# Shaping a nanobody against a methyltransferase-like protein

The nanobody in this post covers a surface of helices and loops on a bacterial methylated-DNA-protein-cysteine methyltransferase-like protein. The patch takes in two helical stretches early in the chain and a proline-containing loop near its end. All structures and effects described here come from a computer model's assessment of the interface, and none has been measured.

Target sequence: MTNDTSFYENVYKIVRQIPKGSVATYGLIAHWLGSQRASRAVGWALRAAPSGIPAHRVVKKDGTLAHAGVFGGEDFQRGWLEKEGVTFDQEGKVNMEHHVWPGPDDG

Starting nanobody: QVQLQESGGGLVQPGGSLRLSCAASGRLSSNYVASWFRQAPGKEREFVATALGSDGDTFYADSVQGRFTVSRDNAKNTVYLQMNSLKPEDTAVYYCAISQPVSGFTLKRYWGQGTQVTVSS

Predicted structure:
Amino acid sequence: MTNDTSFYENVYKIVRQIPKGSVATYGLIAHWLGSQRASRAVGWALRAAPSGIPAHRVVKKDGTLAHAGVFGGEDFQRGWLEKEGVTFDQEGKVNMEHHVWPGPDDG
Amino acid sequence: QVQLQESGGGLVQPGGSLRLSCAASGRLSSNYVASWFRQAPGKEREFVATALGSDGDTFYADSVQGRFTVSRDNAKNTVYLQMNSLKPEDTAVYYCAISQPVSGFTLKRYWGQGTQVTVSS
Repeated sequence: MTNDTSFYENVYKIVRQIPKGSVATYGLIAHWLGSQRASRAVGWALRAAPSGIPAHRVVKKDGTLAHAGVFGGEDFQRGWLEKEGVTFDQEGKVNMEHHVWPGPDDG
Repeated sequence: QVQLQESGGGLVQPGGSLRLSCAASGRLSSNYVASWFRQAPGKEREFVATALGSDGDTFYADSVQGRFTVSRDNAKNTVYLQMNSLKPEDTAVYYCAISQPVSGFTLKRYWGQGTQVTVSS
């Protein structure tokens, strides 16, 4: 029996660590979990995220926001991110070069 | 638990190239994320580039996009930063960093001691 509960919990453990004002990509999270090929599975886990998981801080590689089903619409995800200080380009994508989170800053 | 040693820094003329290396040793996970940062005198440390793996996604600061390339050799646990078309503004101490999961998928970052890059005529 495949244990998907453990994978989802590990996604949430990583996502909780993304600071306000930063974003991570599905691929980055999947990589820390041990496989870049798991990006779709990360997306499924975030759709199921419990209240309090900052799933809105996860975006596509190019800065494109998630589709509406996860956050009640692109406008809600953008609104939350803007409130946290995240900026967007002219195409409505996150300015990834300013906001990508490559891991915690332990110092 | 993880040690990082940068090399390849030095003095170079504007328009020149340098290749920085970062040798990682210790308790490395196969799924570490490698990054380069830099700090110029009197300025805050700034992000330069990130590589997920040998063939994985990369991200670059605007100021280096198209001029710098990050890569890694998993067999050697070594991370590289190829720096082309260097400008005086690139003068800084360059730091290698890795981030990897430890117990319970808590992420931890480790830093190298830095290597000086000076771009001056």

Residues are numbered sequentially along each chain, without an antibody numbering scheme. At the start, the nanobody's first binding loop, CDR1, lies against target His31 and Trp32, while CDR2 reaches target Leu28 and Lys61. CDR3 stretches from the target helix bearing Asn10 and Gln17 to the loop from Pro102 to Pro104. Each round applies changes chosen by a script to the running best.

1. What does Gln100Val do in CDR3? The binder's glutamine only grazes target Trp32. Result: the change is predicted to stabilize the complex and is carried forward. Valine also just brushes Trp32, but binder Phe105 gains contact with target Lys13, while some hydrogen bonds elsewhere disappear. The benefit may be indirect, with the branched side chain influencing the loop's shape.

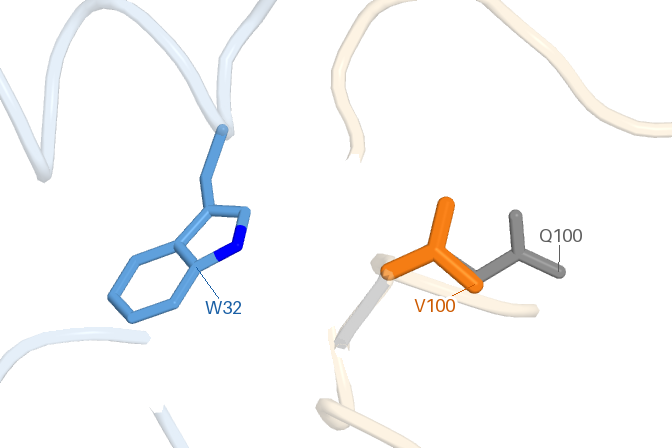
Gln100Val beside target Trp32, with the old side chain in gray, the new one in orange and the target in blue. Dashes in these pictures mark polar contacts in a single prediction; the text follows the consensus of the predictions, so the two can differ.

2. How does Leu107Ser fare? This CDR3 leucine nestles among target Gln17, Trp32, Trp101 and Pro104, and its backbone hydrogen-bonds to Gln17. Result: serine is predicted to destabilize the complex greatly, so leucine stays. The model cannot place the variant reliably. A small polar side chain probably leaves this largely hydrophobic hollow unfilled.

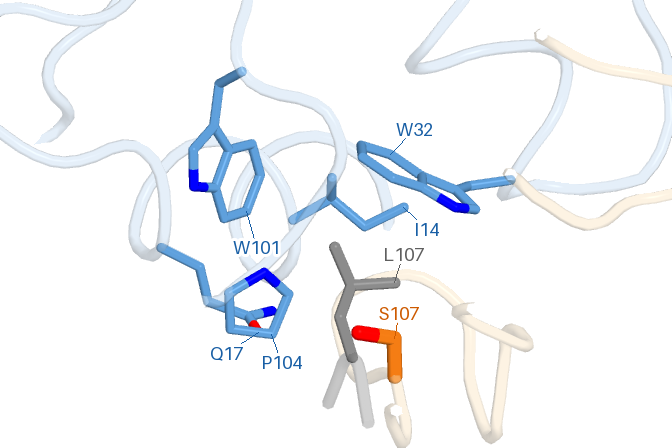
Leu107Ser among target Ile14, Gln17, Trp32, Trp101 and Pro104.

3. What about Leu107Pro together with Arg109Ala? The leucine fills the hollow just described, while binder Arg109 touches target Gly103 and hydrogen-bonds to the backbone of Pro102 and Pro104. Result: predicted stability is about the same, and the pair is not kept. Proline rests against target Ile14, Trp32 and Pro104, and alanine forms a main-chain hydrogen bond with Pro104. Proline may preserve enough nonpolar contact, though the two changes could also offset each other.

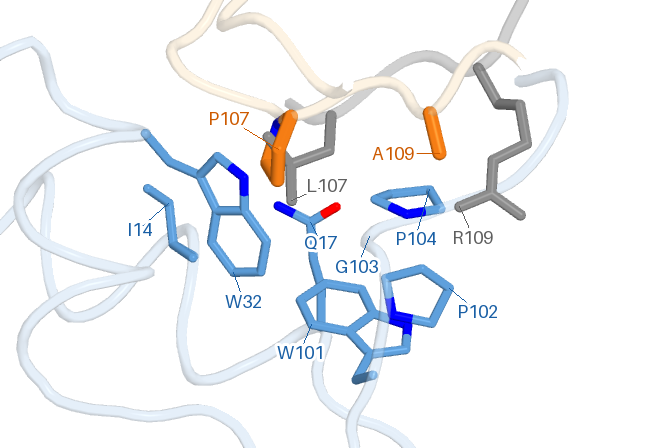
Leu107Pro and Arg109Ala with target Ile14, Gln17, Trp32 and Trp101 through Pro104.

4. What happens when Phe105Leu is paired with Arg109Asn? In CDR3, Phe105 lies against target Asn10, Lys13, Ile14 and Leu33, and Arg109 holds the backbone of the target's proline loop. Result: the pair is predicted to destabilize the complex severely and is dropped. No dependable structure emerges, and this round alone cannot show which change is responsible.

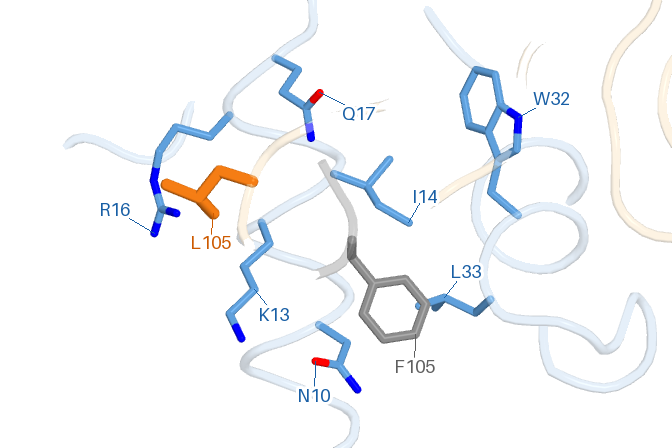
Phe105Leu near target Asn10, Lys13, Ile14, Gln17 and Leu33.

5. How does CDR1 respond to Asn31Arg? The binder's asparagine sits against target Trp32 and hydrogen-bonds to its backbone. Result: arginine is predicted to destabilize the complex, and the running best stands. The hydrogen bond survives, but the side chain now leans on target Gly34 instead of Trp32. CDR3 also loses contacts with target Lys13 and Gly103, suggesting that the longer residue disturbs how the binder sits.

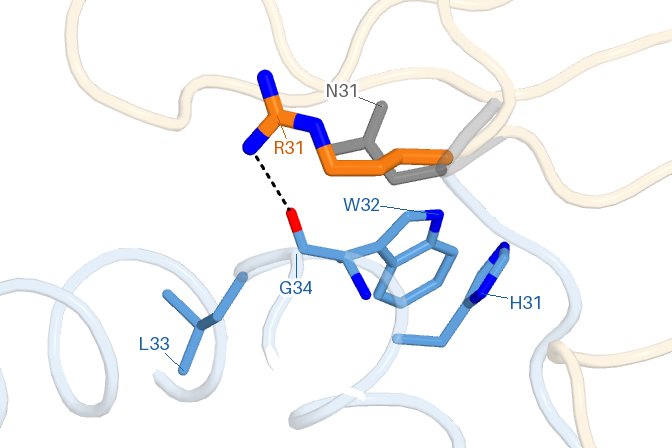
Asn31Arg alongside target His31, Trp32, Leu33 and Gly34.

6. What is the effect of Arg109His? The binder's arginine runs along target Gly103, bonding to the backbone on either side. Result: a large destabilization is predicted, so arginine remains. There is no reliable arrangement to inspect. Since alanine is tolerated in round 3, losing arginine's side chain seems an incomplete explanation. A rigid ring may fit poorly where a flexible chain or a methyl group can settle.

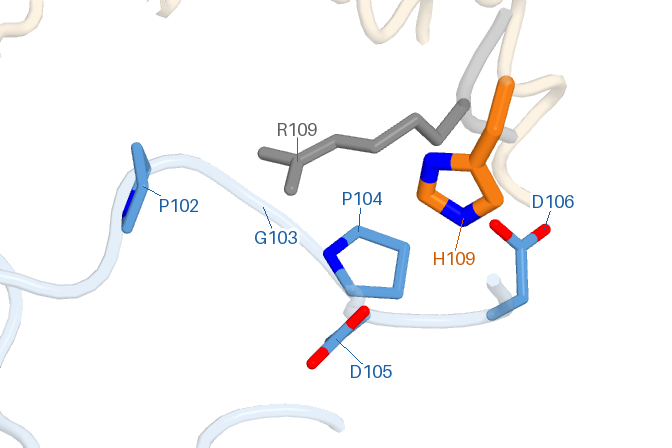
Arg109His beside the target stretch from Pro102 to Asp106.

7. What does Phe105Leu do alone? The binder's ring contacts target Asn10, Lys13, Ile14 and Leu33, with a backbone hydrogen bond to Gln17. Result: leucine is predicted to stabilize the complex and joins the running best. It keeps those interactions except the one with Ile14, which binder Leu107 takes over, and binder Ser99 gains a hydrogen bond to target Trp32. The smaller side chain may let CDR3 settle more closely. Round 4's loss now points to Arg109Asn, alone or in combination.

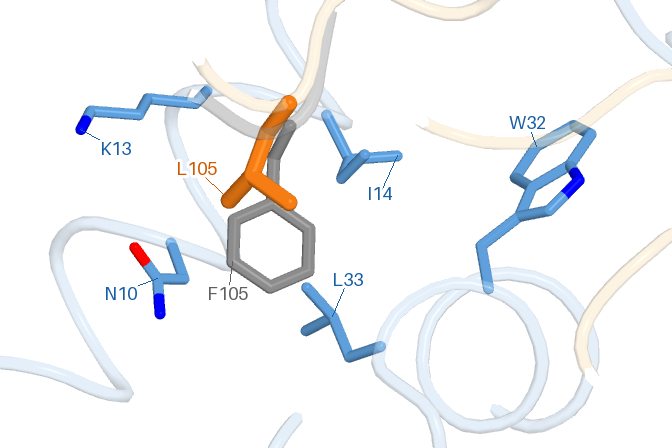
Phe105Leu with target Asn10, Lys13, Ile14, Trp32 and Leu33.

8. Where do Ser30Gln and Thr50Lys lead? Binder Ser30, in CDR1, hardly reaches target His31, while Thr50, in CDR2, rests on target Pro102. Result: together they are predicted to destabilize the complex strongly, and neither is kept. The variant's placement is uncertain. A long, charged lysine could be hard to accommodate against the proline, but its effect cannot be separated from the glutamine's.

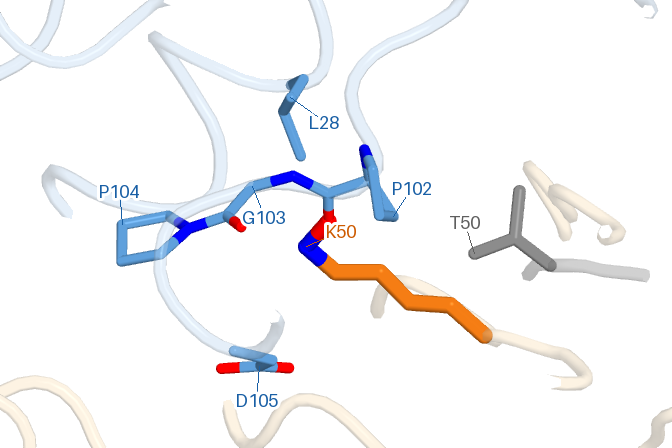
Thr50Lys near target Leu28 and Pro102 through Asp105.

9. How do Asn31Tyr and Thr106Asn work together? Binder Asn31 contacts target Trp32 and bonds to its backbone, whereas Thr106 in CDR3 only skims target Gln17. Result: the prediction is a much less stable complex, and the running best is unchanged. Tyrosine lies against target His31 and Gly34, giving up the Trp32 interactions, and the new Asn106 remains peripheral. Binder Thr50 also loses target Pro102. A weakened hold on Trp32 is a plausible cause, though neither change is tested alone.

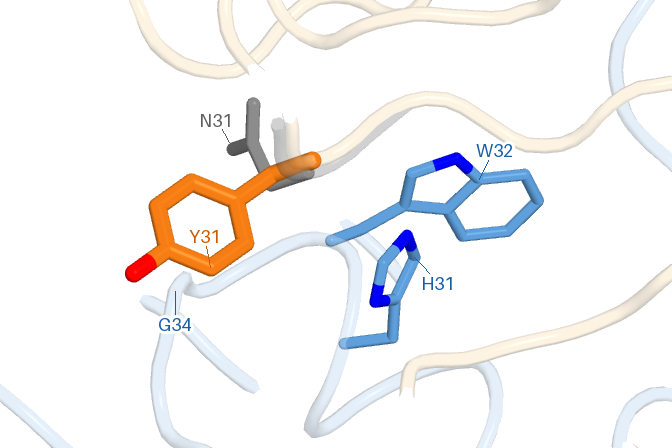
Asn31Tyr next to target His31, Trp32 and Gly34.

10. What follows from Lys108Tyr? This CDR3 lysine makes only glancing contact with target Pro104. Result: tyrosine is predicted to destabilize the complex sharply and is discarded. The model finds no convincing placement, and the lysine's sparse contacts do not explain so large an effect.

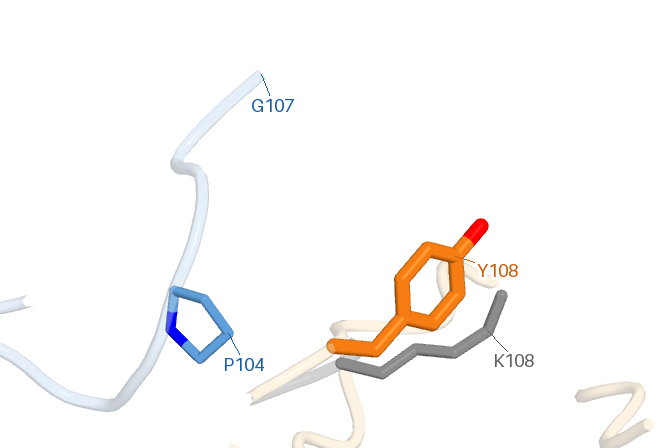
Lys108Tyr with target Pro104 and Gly107.

11. What comes of combining Asn31Asp and Leu107Phe? Both binder residues touch target Trp32, and the leucine also meets target Ile14, Gln17, Trp101 and Pro104. Result: this pair is predicted to destabilize the complex greatly and is set aside. Without a trustworthy structure, the cause stays open. Phenylalanine may overfill the hollow, or aspartate may put an unwelcome negative charge near the target's backbone.

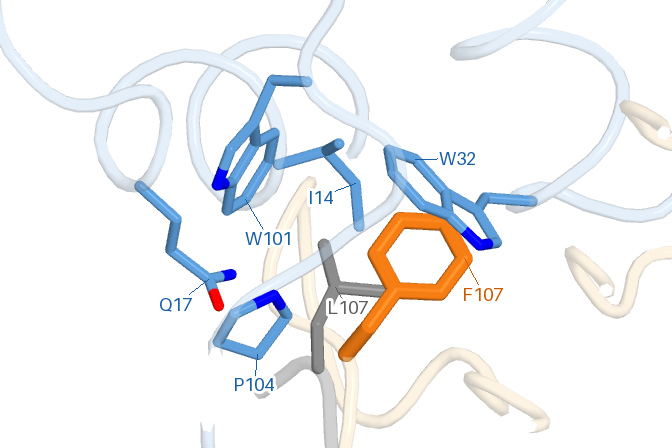
Leu107Phe among target Ile14, Gln17, Trp32, Trp101 and Pro104.

12. How does Phe59Trp play out in CDR2? In the running best, the phenylalanine touches target Met96 and Val100. Result: predicted stability is essentially unchanged, and phenylalanine stays. Tryptophan keeps those neighbors, adds target Thr25, Leu28 and Lys61, and hydrogen-bonds to the Lys61 backbone. There appears to be room for a larger ring, but the extra contact brings no clear computed benefit.

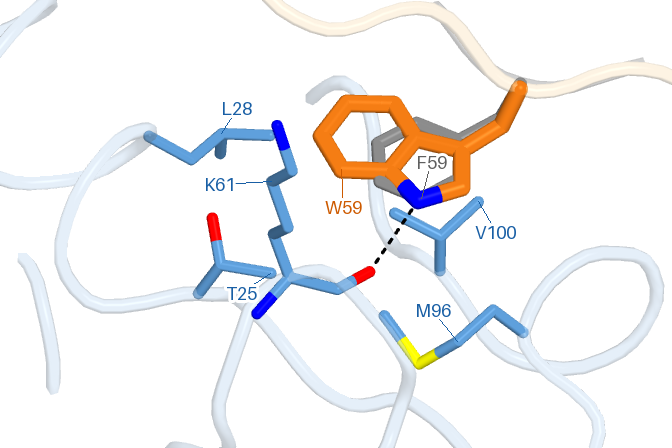
Phe59Trp with target Thr25, Leu28, Lys61, Met96 and Val100.

13. What if Asp57Leu accompanies Phe59Trp? In CDR2, Asp57 forms a salt bridge with target Lys61, while Phe59 meets target Met96 and Val100. Result: the combination is predicted to destabilize the complex severely and is not adopted. It yields no reliable structure. Because tryptophan alone is neutral, suspicion falls on Asp57Leu, which replaces the lysine's charged partner with a hydrocarbon.

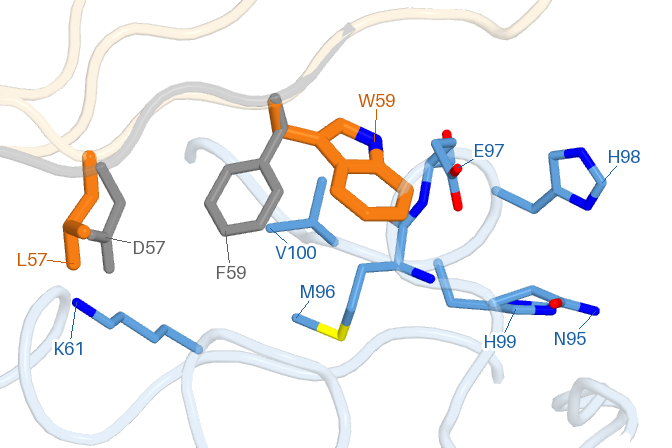
Phe59Trp and Asp57Leu near target Lys61 and Asn95 through Val100.

14. What does Leu52Thr do? This CDR2 leucine lies against target Leu28 and His31, and its backbone hydrogen-bonds to His31. Result: the complex is predicted to be about as stable as before, so leucine is retained. Threonine reproduces the same interactions. The backbone bond, which either residue can supply, may matter more than the exact side chain.

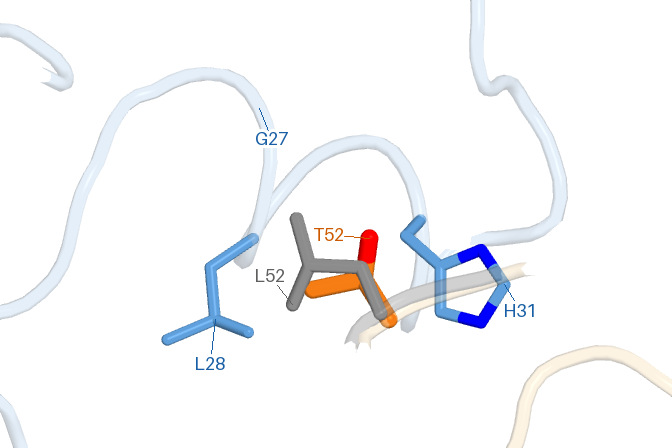
Leu52Thr beside target Gly27, Leu28 and His31.

15. How does CDR3 take Ser99Val with Arg109Ala? Binder Ser99 hydrogen-bonds to target Trp32 and the backbone of Pro102, and binder Arg109 to the backbone of target Pro102 and Pro104. Result: the pair is predicted to stabilize the complex, and both changes are carried forward. Valine presses against Trp32 while keeping its backbone bond there, and alanine sits against target Gly103 and Pro104. Binder framework residue Phe37 now reaches Pro102. Close nonpolar packing may outweigh the lost hydrogen bonds, although neither change can claim the credit alone.

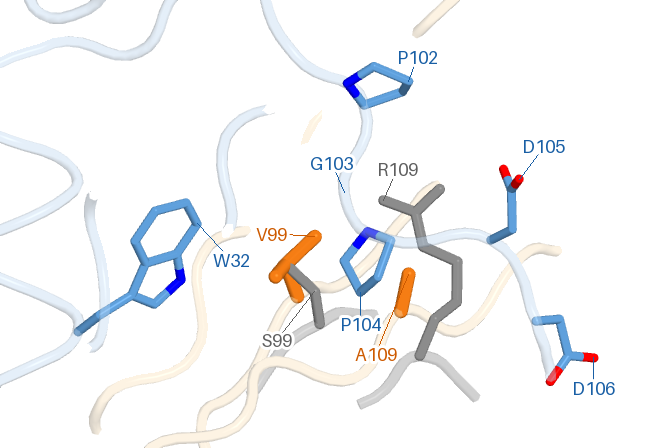
Ser99Val and Arg109Ala with target Trp32 and Pro102 through Asp106.

16. What happens with Val99Ile and Ala109Ile? The binder's valine contacts target Trp32, and its alanine contacts target Gly103 and Pro104. Result: a large destabilization is predicted, leaving the running best in place. Ile99 touches target Trp32 and Gly103 but loses its backbone hydrogen bond, and Ile109 shifts to target Pro102 and Gly103. Binder Asn31 also lets go of Trp32. Added bulk at one or both positions probably pushes the binder out of register.

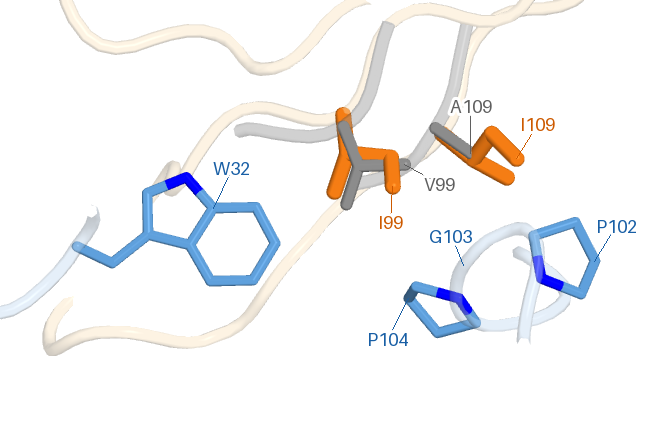
Val99Ile and Ala109Ile beside target Trp32, Pro102, Gly103 and Pro104.

17. How does Val99Thr compare? The binder's valine meets target Trp32 through both side-chain packing and a backbone hydrogen bond. Result: little difference in stability is predicted, and valine stays. Threonine still rests on Trp32, though without the hydrogen bond. Its shape is close to valine's, which suggests that size matters more here than polarity or that particular bond.

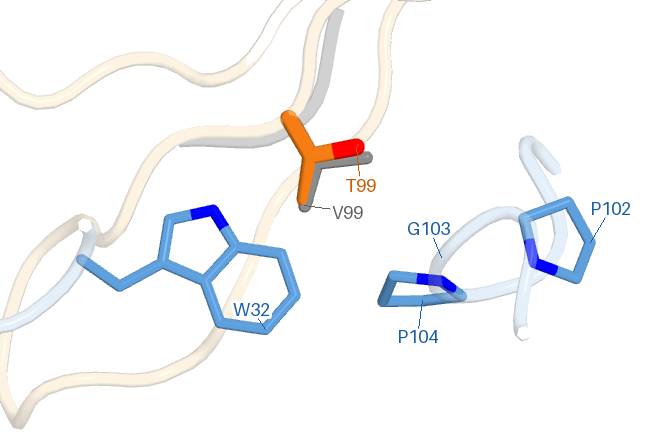
Val99Thr with target Trp32 and Pro102 through Pro104.

18. What is the effect of Leu105Arg? This CDR3 leucine lies against target Asn10, Lys13 and Leu33, with its backbone bonded to Gln17. Result: arginine is predicted to destabilize the complex greatly and is not kept. The model gives no dependable placement. A positive charge probably sits badly beside target Lys13, on a patch that accepts the hydrophobic leucine and phenylalanine.

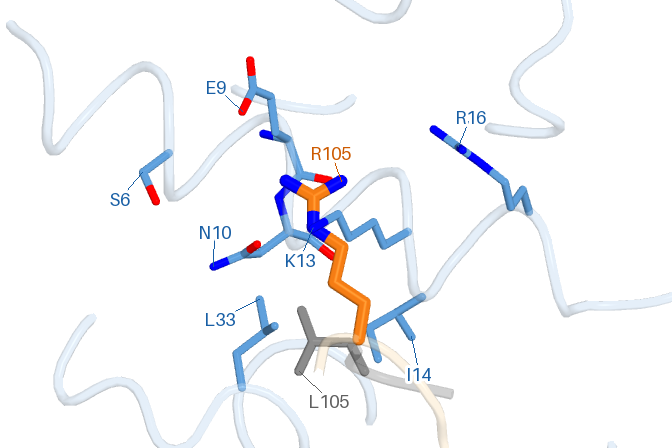
Leu105Arg near target Asn10, Lys13, Ile14, Arg16 and Leu33.

The best design overall comes from round 15 and carries Ser99Val, Gln100Val, Phe105Leu and Arg109Ala, all in CDR3. It is predicted to form a far more stable complex than the starting nanobody, and its interface is modelled with confidence.

Final nanobody: QVQLQESGGGLVQPGGSLRLSCAASGRLSSNYVASWFRQAPGKEREFVATALGSDGDTFYADSVQGRFTVSRDNAKNTVYLQMNSLKPEDTAVYYCAIVVPVSGLTLKAYWGQGTQVTVSS

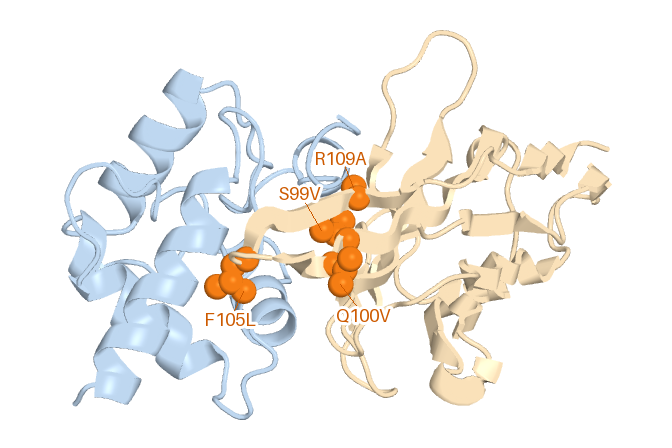
The whole final complex, with the target in pale blue, the binder in pale orange and the side chains that differ from the start as orange spheres.

So what does this target want from a binder? The predictions favor compact side chains gathered around target Trp32. Binder Asn31 combines packing there with a hydrogen bond to the target's backbone, and position 99 suits valine or threonine. Leucines at binder positions 105 and 107 cover the neighboring surface from target Asn10 to Pro104. Alanine at binder position 109, paired with Val99, fits against the target's proline loop, and valine at binder position 100 helps despite making little contact.

In CDR2, the predictions favor keeping Asp57, although its salt bridge is absent from the final model. Binder position 52 accepts leucine or threonine, and 59 accepts phenylalanine or tryptophan.

The clearest binder changes to avoid are arginine at 31 or 105, serine at 107, tyrosine at 108 and histidine at 109. Evidence from paired changes also argues, less directly, against tyrosine or aspartate at 31, lysine at 50, phenylalanine at 107, asparagine at 109 and isoleucines at 99 and 109. Across this surface, the predictions favor a close fit over added bulk.